Substitutions in an antibody Fv against a DUF736 family protein

The target is a protein of the DUF736 family. The site comprises strands bearing both hydrophobic and charged side chains, together with neighbouring loops, one rich in serine and glutamate.

Target sequence: MATTIATLTQKTDGILEGVFATIRVNAPIAIIPNASKSSEEAPDYRVIHRKTGFEIGAGWNRIARQTGEEYLSVKLEAPEIGVIFGNLAPAPGGDPSKKVILWNNPD

Starting Fv: VH: QVQLVQSGAEVKKPGASVKVSCKASGYTFTKHTMHWVRQAPGQGLEWMGWINPDSGDTNFAQIFQGRVTLTRDTSISTAYMDLNRLKSDDTAVYYCARASSESRFRFGKGLDVWGAGTTVTVSS VL: DIQMTQSPSSLSASVGDRVTITCQASQDLYQFLNWYQQQPGKAPKLLIYDASNLHTGVPSRFSGSGSGTDFTFTISSLQPEDIGTYYCQQHIYPGTFGGGTKLEIK

Predicted starting complex, target first:
Amino acid sequence: MATTIATLTQKTDGILEGVFATIRVNAPIAIIPNASKSSEEAPDYRVIHRKTGFEIGAGWNRIARQTGEEYLSVKLEAPEIGVIFGNLAPAPGGDPSKKVILWNNPD
Amino acid sequence: QVQLVQSGAEVKKPGASVKVSCKASGYTFTKHTMHWVRQAPGQGLEWMGWINPDSGDTNFAQIFQGRVTLTRDTSISTAYMDLNRLKSDDTAVYYCARASSESRFRFGKGLDVWGAGTTVTVSS
Amino acid sequence: DIQMTQSPSSLSASVGDRVTITCQASQDLYQFLNWYQQQPGKAPKLLIYDASNLHTGVPSRFSGSGSGTDFTFTISSLQPEDIGTYYCQQHIYPGTFGGGTKLEIK
């Protein structure tokens, strides 16, 4: 079972809002499409702390090499949390607007 | 010296097309999205669209869909804006403007460098 | 579409005055709002990005604040060269500008 580090709801404008939660941190976040990409290597999404506007991460559209399936990779980085990687996934329960971030645990 | 140099003024009749060029210098052209913004006489700024000069991807304001084409030639660091089926209310100054890439995660930010503008006059 | 309402549409103030301009959005912009100055006969220039960050080379008398739907731009002590029109711009999608605020010196 993968560890959930965020629970999110996708709004009608495509923005994901929710809560990033670990043992030490409980923070309201948003994942926002990066409409003004400066290059191909630029992130496809920005991740912010909703109460302060502080940039805490970024996201990239990826294609899984083994399956060819699209997924959203997320990097979170802030003084309080260090560097955390995760992937966006559907939440349990079948509601297509509900998403989670699953912790990509380094070995 | 970061600089955007635009082509000269144009006078057109209704129904014609116009192509405005914007030559970039002093920075890596493909690392900054290029925006186009127009301003009719006595009016405010109207965002038209952007082009990612690396990928060629574009995005347009709804009111310009089907009339505007944004292109670029990376070999000469030049962006182009084509507007067709011109009407008299397309009379405006047309600006190109570069998006800043200064961000902790390299997000696009504000439009930090602007061309001097190209006046396009559409009259019968 | 995101609607941007900028207030006032024009104002007249004296050198040394504190000037405040507001921008309201029809939906949550978080911090993604910029401020530009356009002096007469010139291209616009960036003053403030992402609500409160001063662009390089911009004098410290200019400041911005706010988040969500309500944003404020302030000139702490108006100078003669500050004449012009000021625009807010959201940059979530697409890059919509406010209607502008024309600032004149008495």

All structures and binding outcomes here come from computation, not measurement. Numbering is sequential along each chain and follows no antibody scheme. Binder residues are labelled heavy-chain or light-chain, and all others belong to the target. Each trial modifies the working design, the best so far, and is compared with it.

Trial 1. Lysine is put in place of heavy-chain Asp57, a CDR-H2 residue with no steady target contact. For this variant, predicted binding improves. The lysine only grazes Glu40, so the benefit may come from replacing a negative charge with a positive one near an acidic loop. The substitution is carried forward.

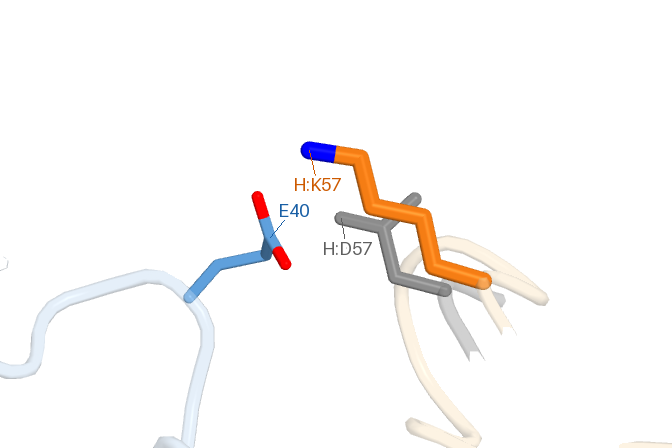
Lysine in place of heavy-chain Asp57 near Glu40, with the old side chain gray, the new one orange and target residues blue. The close-ups each come from a single predicted structure, whose polar contacts are dashed; only those that persist from model to model count as bonds in the text.

Trial 2. Leucine replaces light-chain Tyr30 (CDR-L1), and asparagine replaces light-chain Asp50 (CDR-L2). The tyrosine packs against Ile15, Ala30, Ile32, Ile48 and Arg50 and hydrogen-bonds to Glu17, while the aspartate lies near the like-charged Glu55. The result is predicted to be a far looser binder than the working design. It cannot be placed reliably on the target, so its contacts are unknown. Loss of the well-connected tyrosine is a plausible but unisolated cause. Neither substitution is kept.

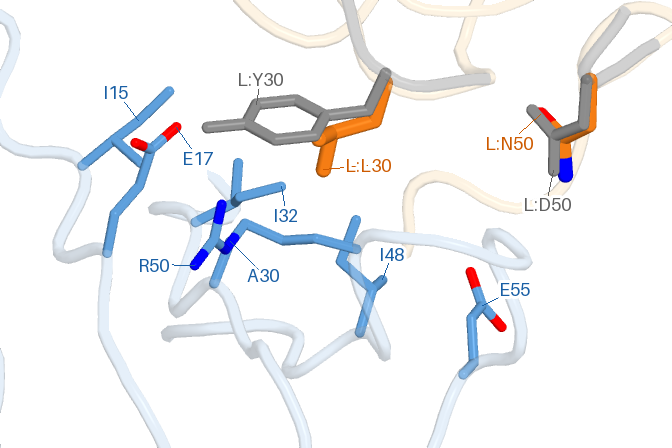
Leucine at light-chain 30 and asparagine at light-chain 50, laid onto the earlier design's pose, with Ile15, Glu17, Ile32, Ile48 and Glu55.

Trial 3. Phenylalanine replaces heavy-chain Gly108 (CDR-H3), which has no steady contact in the working design, and leucine replaces light-chain Phe32 (CDR-L1), which packs against Ile32, Arg46 and Ile48. The variant is predicted to bind more avidly. The new ring rests on Ser36, with a backbone hydrogen bond linking heavy-chain Phe108 to Arg46, while the leucine no longer reaches Ile48. Heavy-chain Arg106 also gains hydrogen bonds to Ser38 and Ser39. Closer engagement of this loop may explain the gain, though the two substitutions are not separated. Both are carried forward.

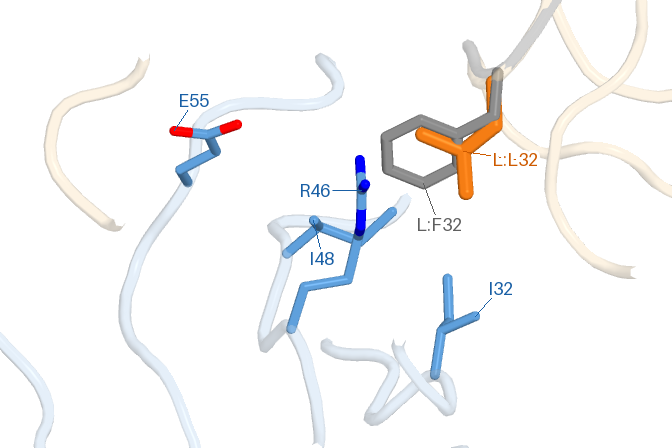
Leucine in place of light-chain Phe32, with Ile32, Arg46, Ile48 and Glu55.

Trial 4. In CDR-H3, alanine replaces heavy-chain Ser101, which brushes Ser38, and phenylalanine replaces heavy-chain Arg104, which hydrogen-bonds to the backbone of Glu55 and Glu77. Predicted binding goes down. The alanine still brushes Ser38, and the phenylalanine packs against Glu77 without either hydrogen bond. Losing the arginine's donor groups and charge beside two glutamates is the likelier cause. Both substitutions are dropped.

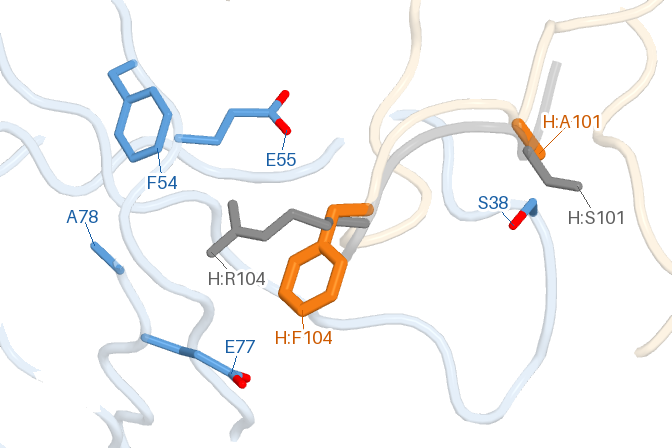
Alanine at heavy-chain 101 and phenylalanine at heavy-chain 104, with Ser38, Glu55 and Glu77.

Trial 5. Serine is tested in place of heavy-chain Thr33 (CDR-H1), which packs against Ser38 and hydrogen-bonds to the backbone of Lys37 and Ser38. This binder is expected to bind less avidly than the working design. The serine makes only marginal contact with Ser38, and nearby contacts with Glu40 and Glu41 are lost. The threonine's methyl group probably helps seat its hydroxyl against the loop. Threonine stays.

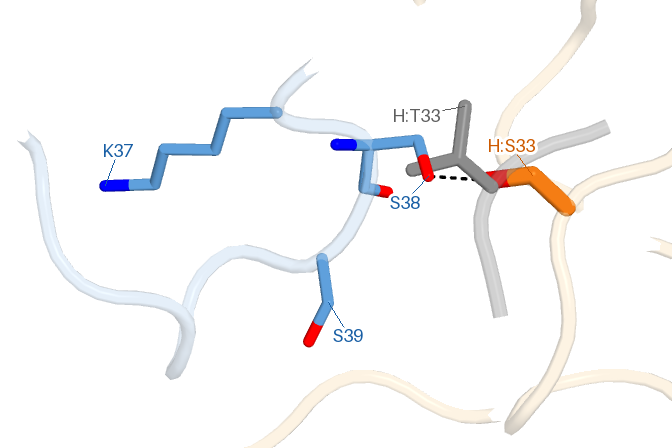
Serine in place of heavy-chain Thr33, with Lys37, Ser38 and Ser39.

Trial 6. Serine replaces heavy-chain Phe107, whose CDR-H3 ring packs against Pro43, Tyr45, Arg46, Glu55 and Ala58. The variant shows poorer predicted binding. The serine touches Arg46 and hydrogen-bonds to Glu55 but reaches none of the other three. A small polar group apparently cannot make up for broad ring packing, and the substitution is not kept.

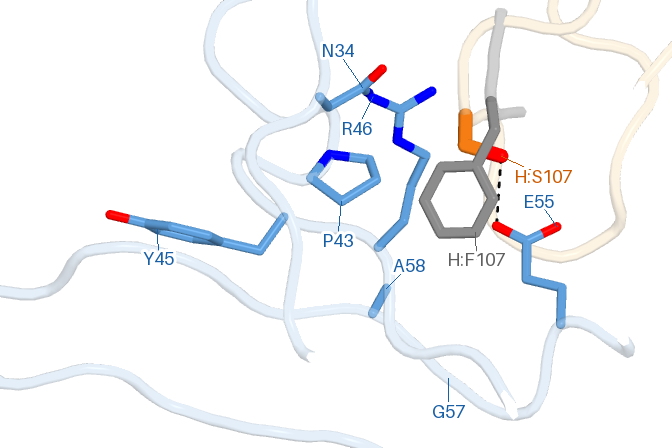
Serine in place of heavy-chain Phe107, with Pro43, Tyr45, Arg46, Glu55 and Ala58.

Trial 7. Leucine replaces heavy-chain His35 (CDR-H1), which lightly touches Ser36, and asparagine replaces heavy-chain Phe105 (CDR-H3), which lies across Glu55, Ile56, Gly57 and Ala58. Computed binding deteriorates. The leucine makes no steady contact, and the asparagine only skims Pro43. A flat ring suits a strand left open by glycine and alanine, so its removal may be the main cost, although the histidine could also matter. The working design is unchanged.

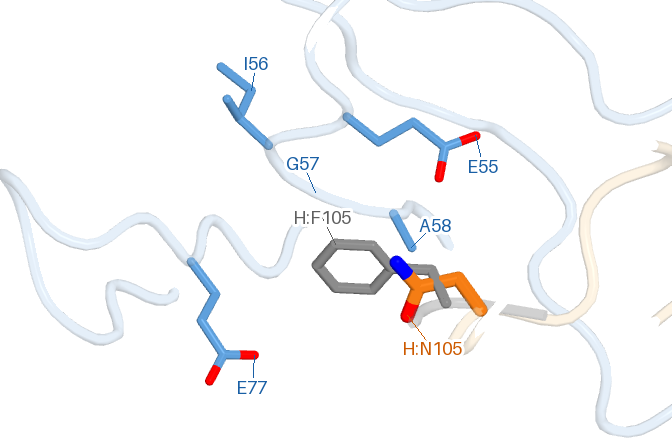
Asparagine in place of heavy-chain Phe105, with Glu55, Ile56, Gly57, Ala58 and Glu77.

Trial 8. Tyrosine replaces heavy-chain Arg104, the hydrogen-bond donor to the Glu55 and Glu77 backbone, and tryptophan replaces heavy-chain Phe107, which covers the patch from Pro43 to Ala58. The resulting Fv is modelled as a much looser binder. The tyrosine packs against and hydrogen-bonds to Glu77 but loses Glu55. Despite its size, the tryptophan packs only against Arg46, suggesting that shape matters here as well as aromatic character. Either substitution could contribute, and both are dropped.

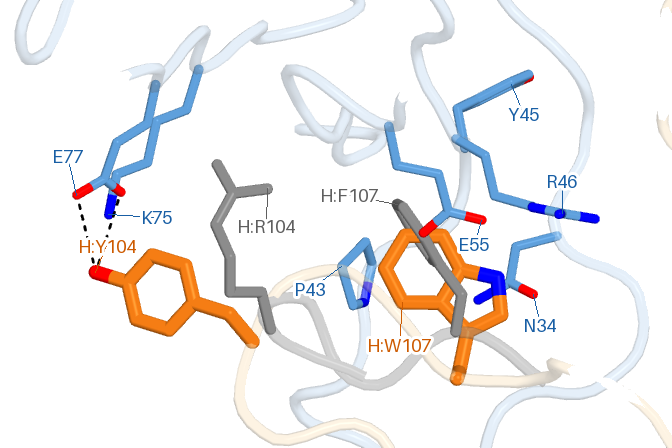
Tyrosine at heavy-chain 104 and tryptophan at heavy-chain 107, with Pro43, Tyr45, Arg46, Glu55 and Glu77.

Trial 9. Aspartate replaces heavy-chain Lys31 (CDR-H1), which forms a salt bridge with Glu41, and arginine replaces light-chain His91 (CDR-L3), which grazes Arg46. The variant is predicted to bind less avidly. The aspartate has no steady contact, and the new arginine sits close to the positive Arg46. Each substitution matches the charge of its target neighbour, so repulsion at either position could be responsible. Neither is kept.

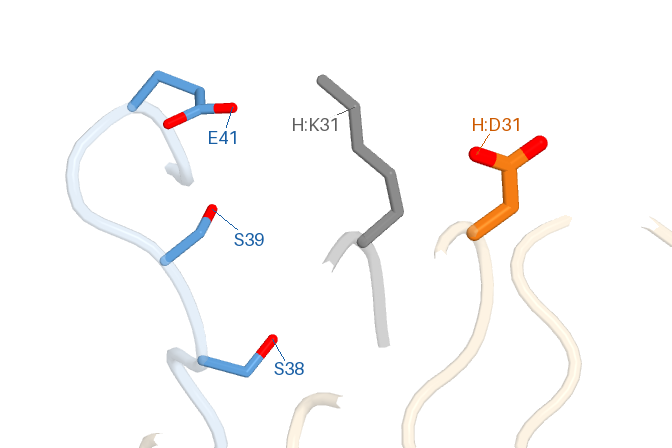
Aspartate in place of heavy-chain Lys31, with Ser38, Ser39 and Glu41.

Trial 10. Glycine replaces heavy-chain Ser103 (CDR-H3), which hydrogen-bonds to Glu55, and phenylalanine returns in place of light-chain Leu32, which packs against Ile32 and Arg46. Predicted binding goes up. The glycine makes no steady contact, while the ring regains Ile48. Heavy-chain Phe108 and light-chain His91 gain backbone hydrogen bonds with Asn34 and Arg46, respectively, though some contacts with Ser38 and Glu41 disappear. Fuller hydrophobic packing, a more pliable CDR-H3 or both may account for the gain. Both substitutions are carried forward.

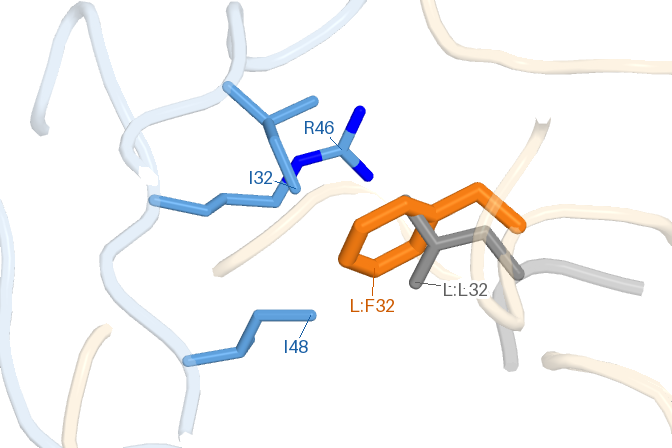
Phenylalanine in place of light-chain Leu32, with Ile32, Arg46 and Ile48.

Trial 11. Isoleucine replaces heavy-chain Arg104, still bonded to the Glu55 and Glu77 backbone. Tryptophan replaces light-chain Tyr93 (CDR-L3), which hydrogen-bonds to Thr12 and the Asp13 backbone and packs against Pro33. This binder is expected to bind less avidly. The isoleucine packs against Glu77, and the tryptophan against Asp13 and Ile15. Both positions trade hydrogen bonds for packing, apparently a poor exchange overall, and both substitutions are dropped.

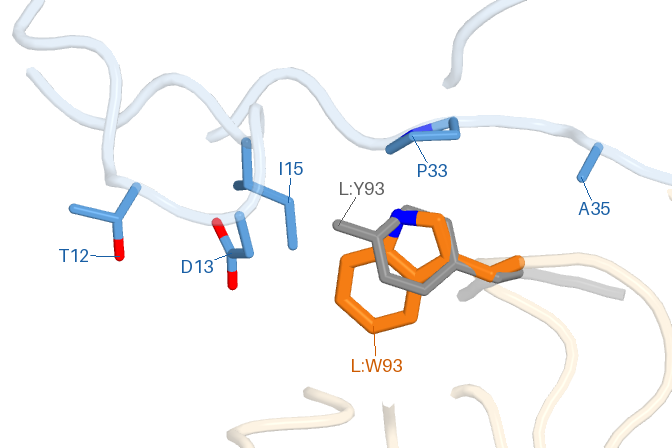
Tryptophan in place of light-chain Tyr93, with Thr12, Asp13, Ile15, Pro33 and Ala35.

Trial 12. Arginine is tested in place of light-chain Tyr30, which hydrogen-bonds to Glu17 and packs against it, Ile15, Ala30, Ile32, Ile48 and Arg50. The variant shows poorer binding in the model. The arginine forms a salt bridge with Glu17 and still touches the three isoleucines, but loses Ala30 and Arg50. This largely hydrophobic patch seems to suit a broad ring better than a flexible charged chain, even one with a partner. Tyrosine stays.

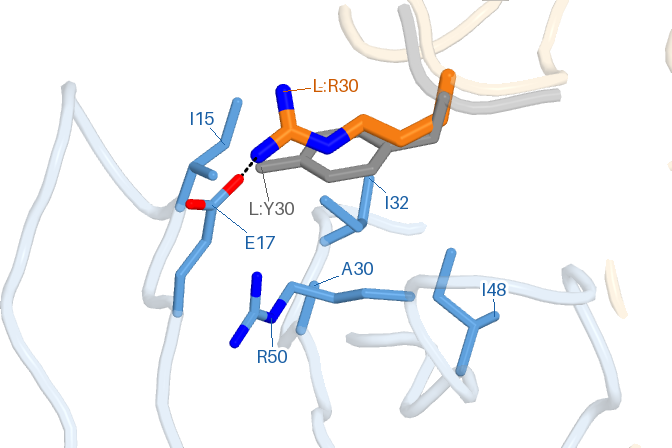
Arginine in place of light-chain Tyr30, with Ile15, Glu17, Ala30, Ile32, Ile48 and Arg50.

Trial 13. Threonine replaces light-chain Gln31 (CDR-L1), which packs against Gly53 and hydrogen-bonds to its backbone. Binding is predicted to deteriorate. The threonine keeps the packing but not the hydrogen bond, presumably because it is too short to reach. Glutamine stays.

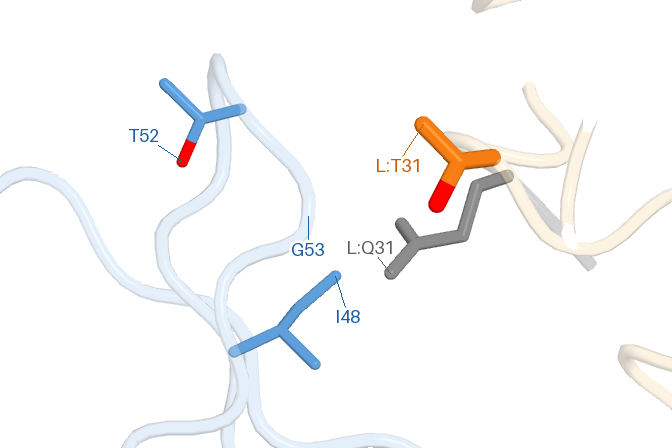
Threonine in place of light-chain Gln31, with Ile48, Thr52 and Gly53.

Trial 14. Valine replaces light-chain Ile92 (CDR-L3), which packs against Ile32. The result is predicted to be about as tight a binder as the working design. The valine touches both Ile15 and Ile32, suggesting that either branched hydrophobic side chain serves. With no clear gain, isoleucine stays.

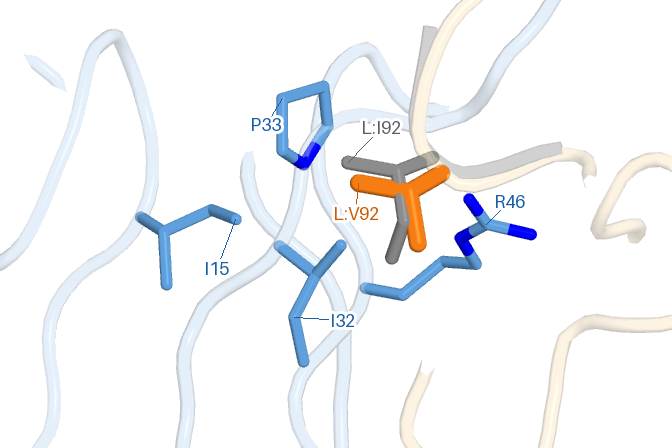
Valine in place of light-chain Ile92, with Ile15, Ile32, Pro33 and Arg46.

Trial 15. Lysine replaces heavy-chain Phe107, now packed against Pro43, Arg46, Glu55 and Ala58, and leucine replaces light-chain Pro94 (CDR-L3), which brushes Ala35. The variant is predicted to bind less avidly. The leucine packs against Ala35 and makes a backbone hydrogen bond with Ser36. The lysine forms a salt bridge with Glu55, but heavy-chain Lys109 loses its own, and the ring's packing is gone. As with serine, that lost packing is the likely cost, though the leucine's effect is not isolated. Neither substitution is kept.

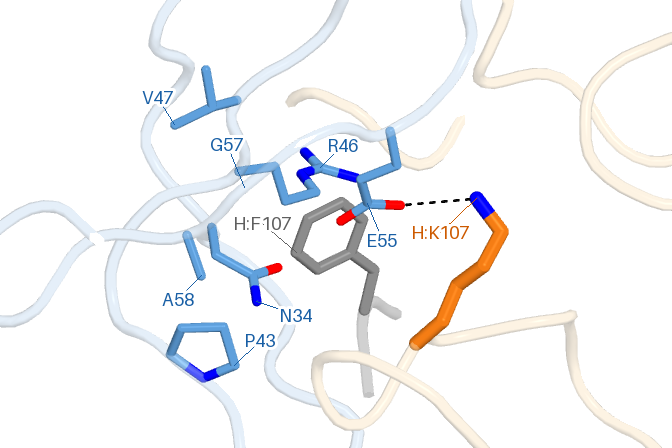
Lysine in place of heavy-chain Phe107, with Pro43, Arg46, Glu55 and Ala58.

The best design is that of trial 10. It carries lysine in place of heavy-chain Asp57, glycine in place of heavy-chain Ser103 and phenylalanine in place of heavy-chain Gly108, with the light chain back to its starting sequence. It is predicted to bind far better than the starting Fv, with a confidently modelled interface.

Final Fv: VH: QVQLVQSGAEVKKPGASVKVSCKASGYTFTKHTMHWVRQAPGQGLEWMGWINPDSGKTNFAQIFQGRVTLTRDTSISTAYMDLNRLKSDDTAVYYCARASSEGRFRFFKGLDVWGAGTTVTVSS VL: DIQMTQSPSSLSASVGDRVTITCQASQDLYQFLNWYQQQPGKAPKLLIYDASNLHTGVPSRFSGSGSGTDFTFTISSLQPEDIGTYYCQQHIYPGTFGGGTKLEIK

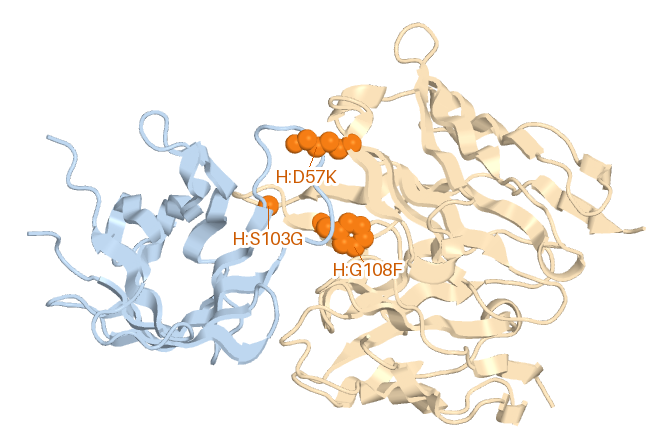
The final complex, with the target pale blue, the binder pale orange and side chains that differ from the start as orange spheres.

The predictions favor aromatic rings on the target's strands: light-chain Tyr30 and Phe32 over the isoleucine patch, heavy-chain Phe105 along Glu55 to Ala58, and heavy-chain Phe107 against Pro43 and Arg46. They also favor hydrogen-bond donors that reach the target backbone, namely heavy-chain Thr33 and Arg104 and light-chain Gln31 and Tyr93. Lysine is preferred to aspartate at heavy-chain 57, near the acidic loop, and light-chain 92 accepts isoleucine or valine. Support for light-chain Phe32 and Tyr93 and for heavy-chain Gly103, Arg104, Phe105 and Phe108 comes only from paired substitutions.

The predictions argue against shortening the backbone-binding side chains, placing like charges beside Glu41 or Arg46, and trading a well-packed ring for a single hydrogen bond or salt bridge. Larger rings at heavy-chain 107 and light-chain 93 also appear only in variants with weaker predicted binding.